The target is a DUF721 domain-containing protein from a Marinimicrobia bacterium, possibly just one domain of it. The site combines a helix with exposed hydrophobic side chains, the loop before it, and a neighbouring, more polar group of strands.

Target sequence: MSDYLKGTNFKKIKAAINISTAWKNIVGKTIAKNTEIQNFKNGKVTVKTVNPIWRNELIFQKEDLLNRLKKEEPELNIKEIEFR

The starting binder is a 126-residue nanobody: DVQLVESGGGLVQAGGSLRLSCAASGFTSGPYVMYWGRQAPGKGREWVSGISSGGGSTAYASSVKGRFTISRDNAKNTLYLQMNNLKPEDTALYYCVKVDIEVRPGGEVWLLGVYWGQGTQVTVSS

Predicted complex (target, then binder):
């Protein structure tokens, strides 16, 4: 682990940014405007939604969205997606 | 709204230098990280260099280490990239990214928002 990033984890942030880019490509503009990639740890992607309506909508699509993220970023070993 | 405006790009001969600027404006609160990325024609986006919210930690892609220097001016909310000994393969659209973060107990970093600039073109001729 790089010591010069103790207060921030550039590796983790870089991975989350790559996932955020893949997310936009997968879901398109409308969903992307209403969501934000917040965290990626131990294979789990955490997605914040702007309200409970969007959260419920995306939970319904969870397995499809996870599979598409895995295809877009296979080297990140994405295993799980959580909507909040 | 966070807005990021890059400047300083242009046409330069191999071996030359350029200094890029990224002015950040709009609502920002709490700590954040900034970085430079680039995208060459027909290629994916490449992370170039990042700097921590306080300016104390920097990181560089291996392809630019020793040639590029990232810095920031906190008083002006401006990010800089000094690019020396430029090569034709450095030709790309260079953009800045601002990542608002939350540091949770145990030092875990969570992203609160990611903001992208439009980019400034750098063209290095041989």
């Amino acid at each position: 682990m790089s010591d010069y990033l103790k207060g921030t984890n550039f590796k983790k942030i870089k991975a989350a940014i790559n996932i955020s880019t893949a997310w936009k490509n997968i879901v398109g503009k409308t969903i992307a405007k209403n969501t934000e990639i917040q965290n990626f740890k131990n294979g789990k992607v955490t997605v914040k939604t702007v309200n409970p309506i969007w959260r419920n909508e995306l939970i319904f699509q969870k397995e499809d969205l996870l599979n598409r993220l895995k295809k877009e970023e296979p080297e990140l070993n994405i295993k799980e997606i959580e909507f909040r | 709204d966070v807005q990021l405006v890059e400047s300083g790009g242009g046409l330069v001969q191999a071996g030359g230098s350029l200094r890029l600027s990224c002015a950040a404006s709009g609502f920002t609160s709490g700590p954040y990280v900034m970085y430079w990325g680039r995208q060459a024609p027909g290629k994916g986006r490449e992370w170039v260099s990042g700097i921590s919210s306080g300016g104390g930690s920097t990181a560089y892609a291996s392809s630019v280490k020793g040639r590029f220097t990232i810095s920031r001016d906190n008083a002006k909310n401006t990010l800089y990239l000094q690019m020396n000994n430029l090569k034709p393969e450095d030709t790309a659209l260079y953009y800045c990214v601002k990542v608002d973060i939350e540091v949770r107990p145990g030092g875990e970093v969570w992203l609160l928002g990611v903001y992208w600039g439009q980019g400034t073109q750098v063209t290095v001729s041989s």

All structures and binding changes described here are computed, and none is confirmed by measurement.

The first candidate is E108->L, in CDR3, where the glutamate forms a salt bridge with target K12 and a hydrogen bond with target N39. Predicted binding vs. the running best, here the starting design: weaker. The variant cannot be placed on the target with confidence. Leucine can make neither polar interaction, which probably explains the loss.

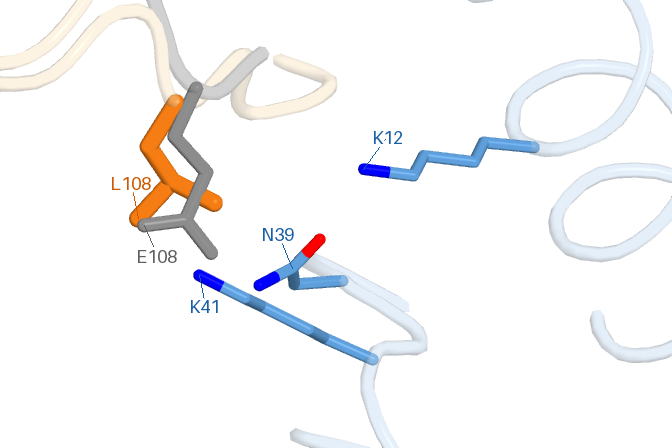
Binder edit E108->L, with the old side chain gray, the new one orange, and target K12, N39 and K41 blue. Only one of the repeated predictions is pictured each time, with dashes for its possible hydrogen bonds; some don't hold up in repeat predictions, and the text doesn't count them.

I101->F enlarges a CDR3 residue that has no consistent contact with the target. Given this edit, the variant is expected to fall far short of the running best in binding. No reliable pose emerges, and the contacts do not explain why. Perhaps the ring disturbs the shape of CDR3.

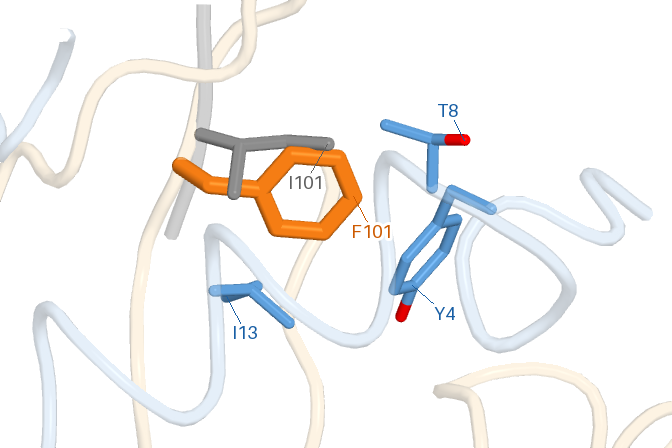
Binder edit I101->F, with target Y4, T8 and I13.

V33->F + I51->V changes a CDR1 valine resting against target I13 and a CDR2 isoleucine that grazes target F10. The computed binding call is a loss. F33 reaches target L5, F10 and I13, while V51 stays marginal. Elsewhere, binder S57 leaves target L5, and hydrogen bonds to target N39 and E36 disappear. Extra local packing seems to come at the expense of the wider fit, though neither edit can be blamed alone.

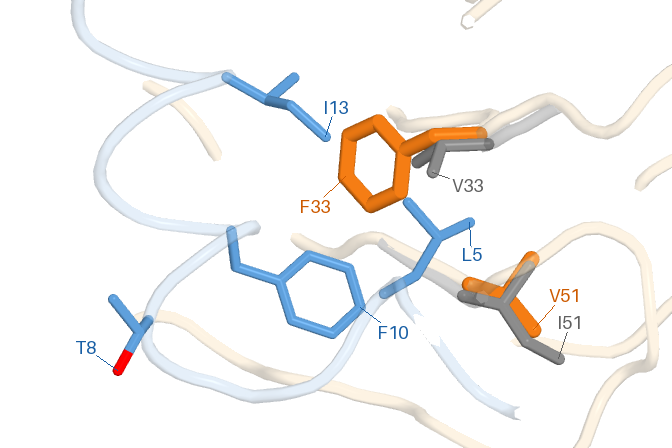
Binder edits V33->F + I51->V, with target L5, T8, F10 and I13.

L112->Q + G113->K alters adjacent CDR3 residues that both brush target E36, with the leucine also skimming target Q38. Bottom line on the pair: improved predicted binding, and this becomes the running best. The new residues make similarly light contacts, while binder P31 now meets target Y4. A lysine near the acidic E36 plausibly helps, but this candidate cannot separate the two edits.

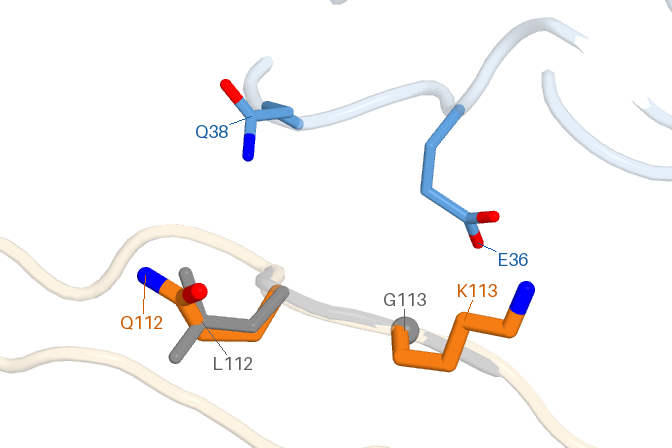
Binder edits L112->Q + G113->K, with target E36 and Q38.

L111->R replaces a CDR3 leucine that lies against target A16 and Q38 and pairs backbone to backbone with Q38. The binder bearing it is predicted to engage the target far less tightly than the running best does. Its placement becomes uncertain. A charged side chain probably suits this snug spot between helix and strand poorly.

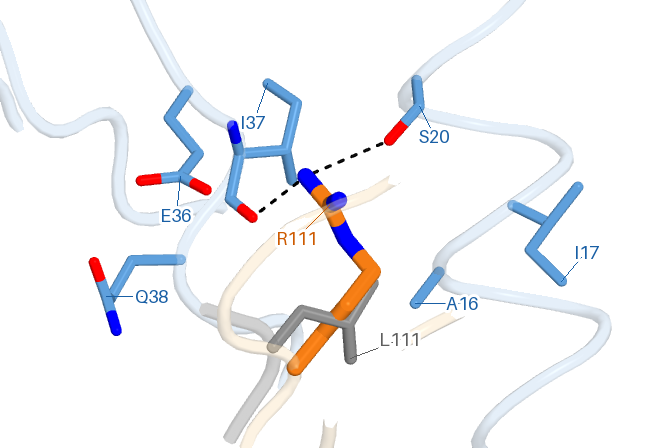
Binder edit L111->R, with target A16, I17, S20, E36, I37 and Q38.

G56->V adds a side chain at a CDR2 position with no lasting target contact. Modelled binding vs. the running best: about equivalent. The valine touches target D3, but a nonpolar group against an aspartate likely offers little. The edit is not kept.

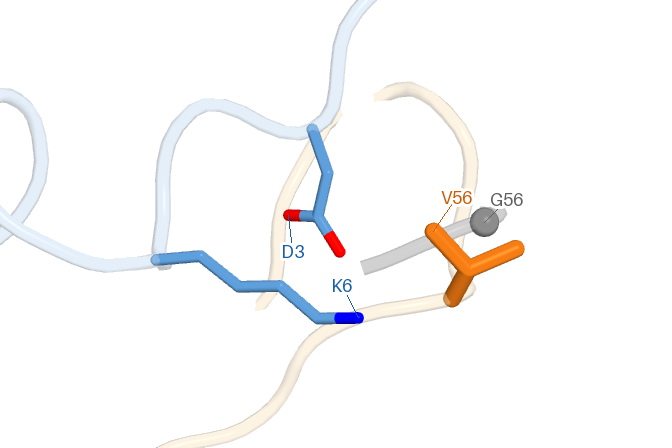
Binder edit G56->V, with target D3 and K6.

S52->I + G56->N changes that same glycine along with a CDR2 serine that sits against target L5. Given these edits, the variant is expected to fall short of the running best in binding. I52 keeps target L5 and adds F10, while N56 finds no stable partner. The contacts do not account for the decline, and either edit could be responsible.

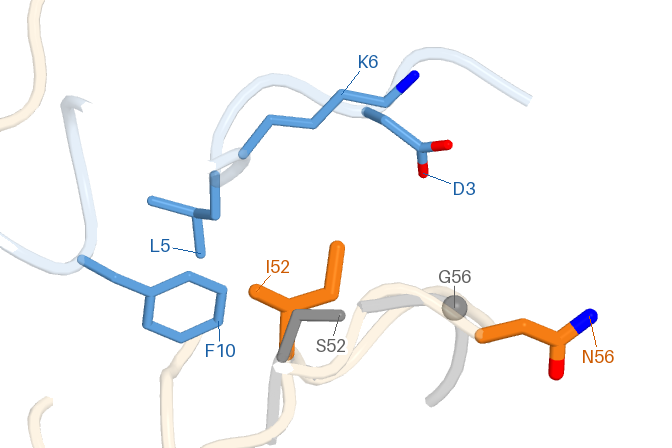
Binder edits S52->I + G56->N, with target D3, L5, K6 and F10.

G55->D puts an acid at another CDR2 glycine that lacks a regular target partner. The computed binding call is a gain, and the edit joins the running best. The aspartate makes no persistent contact either, so the interface offers no direct explanation. An effect on the conformation of CDR2 is one possibility.

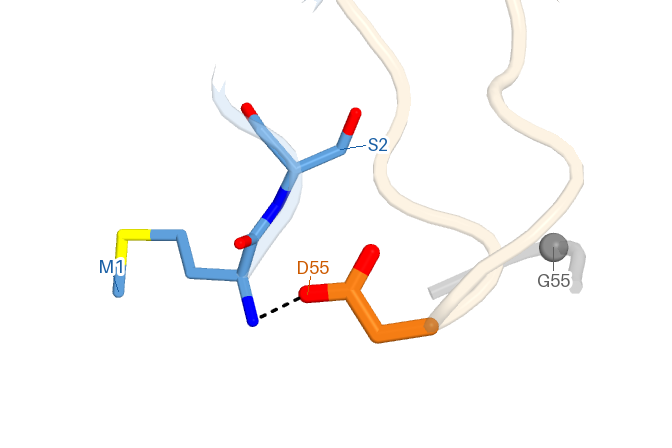
Binder edit G55->D, with the old binder laid onto the new pose and target M1 and S2 drawn.

V114->I slightly enlarges a CDR3 residue that leans on target I17 and hydrogen-bonds through its backbone to target E36. Bottom line: improved predicted binding, so the edit is carried forward. Isoleucine preserves both contacts. The backbones of binder G107 and V109 gain hydrogen bonds to target N9, while binder L111 loses one to target Q38 but keeps its backbone pairing. The extra carbon may settle the loop better against the helix.

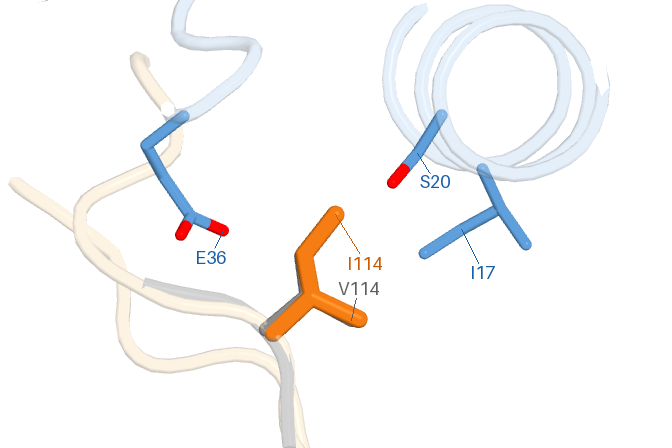
Binder edit V114->I, with target I17, S20 and E36.

L111->K returns to the leucine seated against target A16 and Q38. The binder bearing it is modelled to engage the target far less tightly than the running best does. As with arginine, there is no trustworthy pose. The cost of burying a charge is again the likely cause.

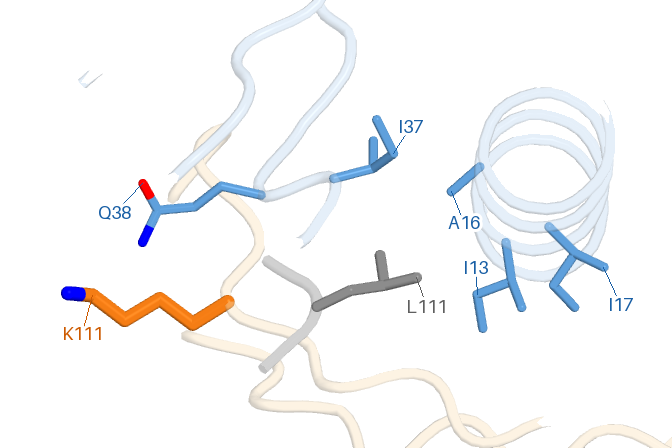
Binder edit L111->K, with target I13, A16, I17, I37 and Q38.

R104->L + K113->A removes two positive charges from CDR3. R104 lies near the like-charged target R84, and K113 forms a salt bridge with target E36 in the running best. Predicted binding vs. the running best: weaker. L104 has no settled contact, A113 only grazes E36, and binder L111 regains a hydrogen bond to target Q38. Losing the salt bridge may outweigh any relief from repulsion, although the pair alone cannot establish that.

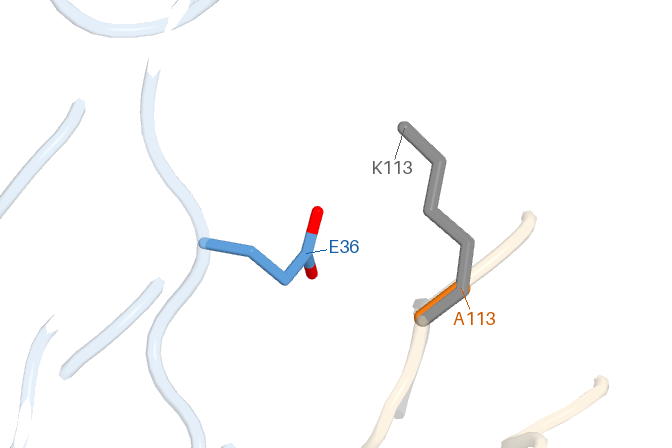
Binder edit K113->A, with target E36.

G54->Y places a large ring at a CDR2 glycine that lightly touches target Y4. Given this edit, the variant is expected to bind less well than the running best. The tyrosine finds no steady partner and the pose shifts, separating binder P31 from target Y4, and binder V33 and S52 from target L5. Glycine's small size or flexibility probably lets the target's loop sit close.

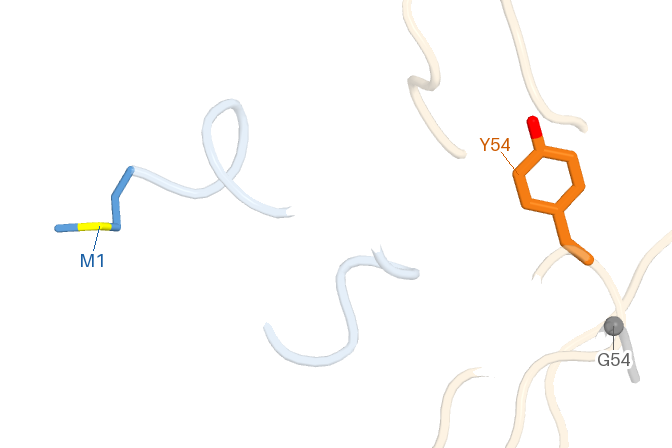
Binder edit G54->Y, with target M1.

Q112->L restores the starting residue where glutamine skims target E36 and Q38. The computed binding call is essentially no change, and Q112 stays. Leucine makes the same faint contacts. This suggests that the earlier gain from L112->Q + G113->K comes mainly from the lysine.

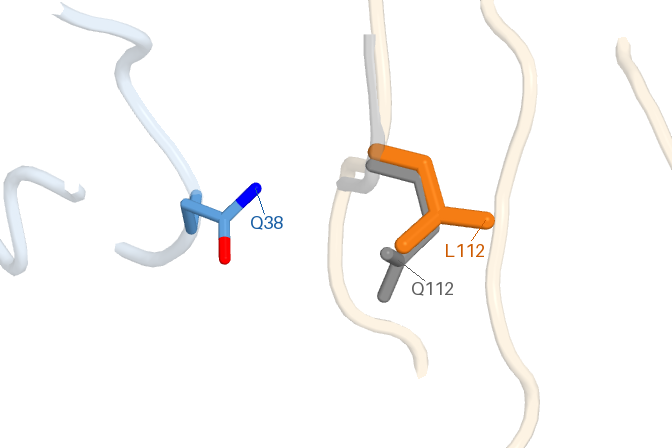
Binder edit Q112->L, with target Q38.

Q112->E turns the same glutamine, at the fringe of target E36 and Q38, into an acid. Bottom line: predicted binding is about unaffected, and the edit is not adopted. The glutamate remains peripheral, though binder V109 loses its hydrogen bond to target N9. The position seems too loosely engaged to distinguish these side chains.

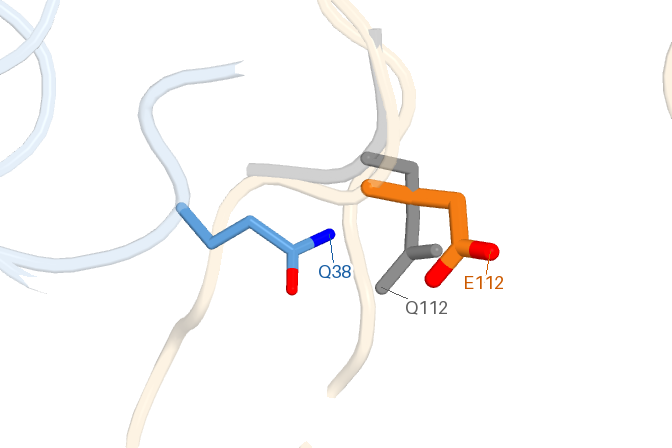
Binder edit Q112->E, with target Q38.

L111->D puts a short, negative side chain where leucine contacts target A16 and Q38. The binder bearing it is predicted to engage the target far less tightly than the running best does. No dependable pose is found. Charges of both signs fare badly here, which points to a need for nonpolar packing.

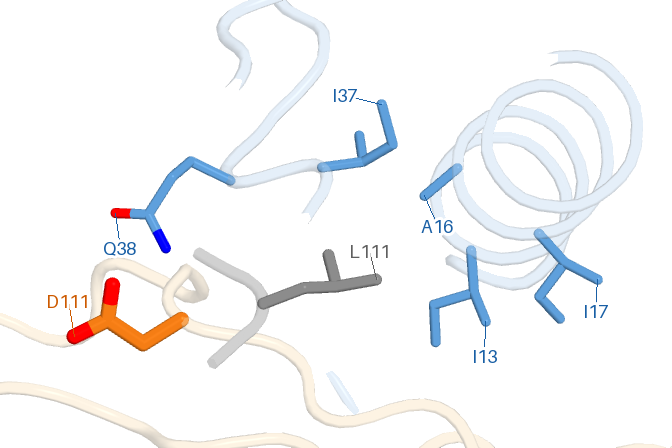
Binder edit L111->D, with target I13, A16, I17, I37 and Q38.

Y35->K exchanges a CDR1 ring lying against target I17 for a flexible, charged chain. Modelled binding vs. the running best: roughly equivalent, and Y35 is retained. The lysine scarcely reaches I17. Binder V99, I114 and W116 also cover that residue, which may make the ring dispensable.

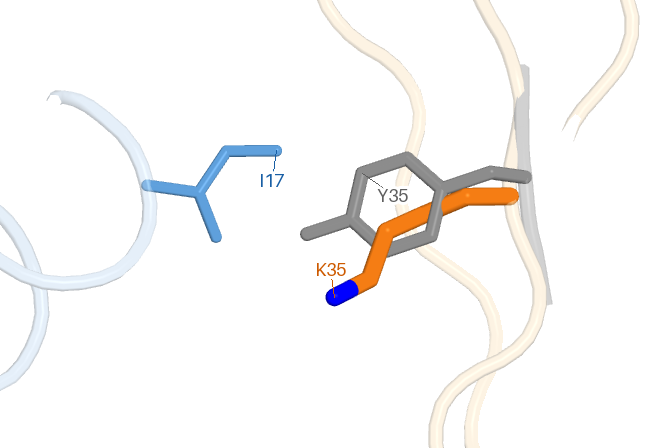
Binder edit Y35->K, with target I17.

G54->Q + G107->N replaces two glycines, one in CDR2 brushing target Y4 and one in CDR3 whose backbone hydrogen-bonds to target N9. Given both edits, the variant is expected to trail the running best in binding. Q54 holds no contact, and N107 only skims target D3 and Y4. The bonds from binder positions 107 and 109 to target N9 vanish, binder P31 leaves target Y4, and binder D55 is no longer near target D3. Either loop may depend on its glycine, but their shares are unresolved.

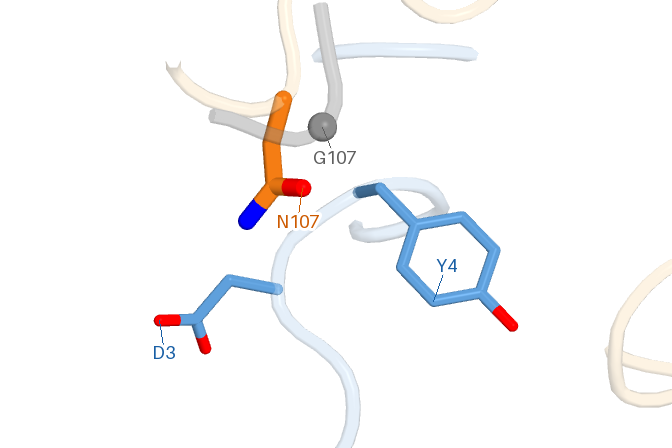
Binder edit G107->N, with target D3 and Y4.

G54->Y + I114->P changes the glycine near target Y4 together with the isoleucine that covers target I17 and bonds through its backbone to target E36. The computed binding call is a large loss. P114 rests against E36 but gives up both the hydrogen bond and I17, and Y54 has no stable partner. The pose shifts, shedding contacts with target Y4 and L5, while binder R45, W47 and E108 pick up target N25, I17 and K41, respectively. Because G54->Y alone costs less, proline probably adds damage, plausibly because it has no backbone NH and constrains the chain.

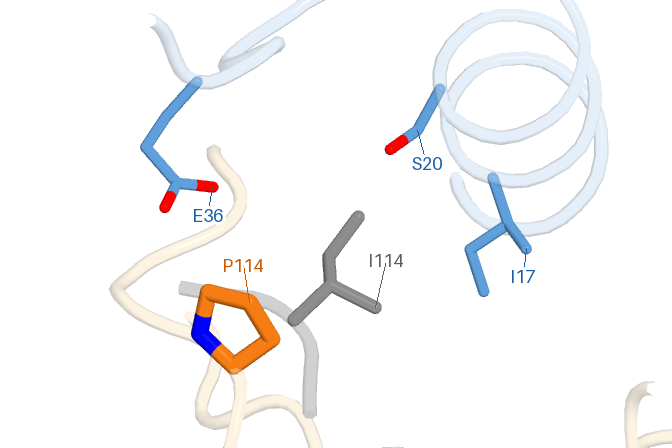
Binder edit I114->P, with target I17, S20 and E36.

R104->L on its own removes the arginine near target R84. Bottom line: predicted binding is about unaffected, and the running best stands. The leucine makes no regular contact, and binder L111 recovers a hydrogen bond to target Q38. The like-charge pairing therefore seems to cost little, and the loss with R104->L + K113->A most likely comes from removing the lysine.

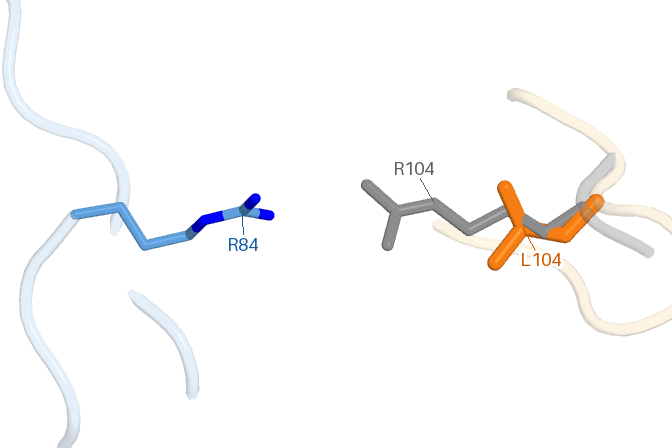
Binder edit R104->L, with target R84.

The best design overall carries G55->D + L112->Q + G113->K + V114->I. It is predicted to bind far better than the start, with a confidently modelled interface.

Final sequence: DVQLVESGGGLVQAGGSLRLSCAASGFTSGPYVMYWGRQAPGKGREWVSGISSGDGSTAYASSVKGRFTISRDNAKNTLYLQMNNLKPEDTALYYCVKVDIEVRPGGEVWLQKIYWGQGTQVTVSS

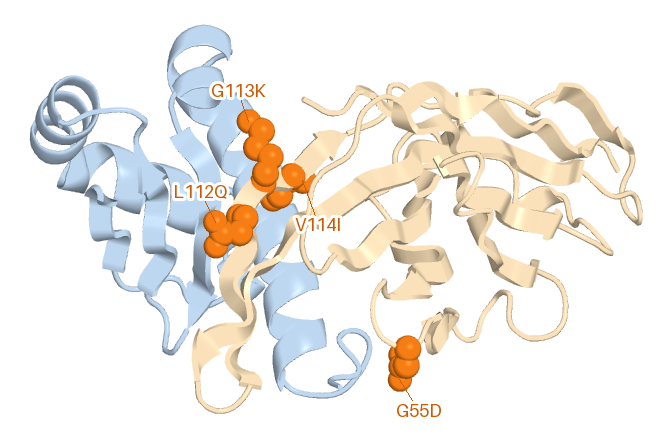
The whole final complex, with the target pale blue, the binder pale orange and side chains that differ from the start as orange spheres.

The predictions favor a binder whose CDR3 spans the target's helix and strands. At its centre, nonpolar L111 fits against target A16 and pairs with the backbone of target Q38. Binder I114, preferred to valine, covers target I17 and keeps a backbone bond to target E36. Binder W110, never varied, lies across target Q38, N39, T46 and R84. Around this core, the predictions favor complementary charges: an acid at binder 108 for target K12 and K41, and a lysine at binder 113 for target E36.

Near the target's Y4 and L5, they favor keeping binder V33, S52, G54 and I101, along with G107 beside target N9, although the evidence for 33, 52 and 107 comes only from paired edits. Aspartate is preferred to glycine at binder 55 for reasons the contacts do not reveal. Binder positions 35, 56, 104 and 112 tolerate the single edits tried. The changes to avoid are a charge at binder 111, proline at 114, aromatic bulk at 54 or 101, and removal of the salt bridges at 108 and 113.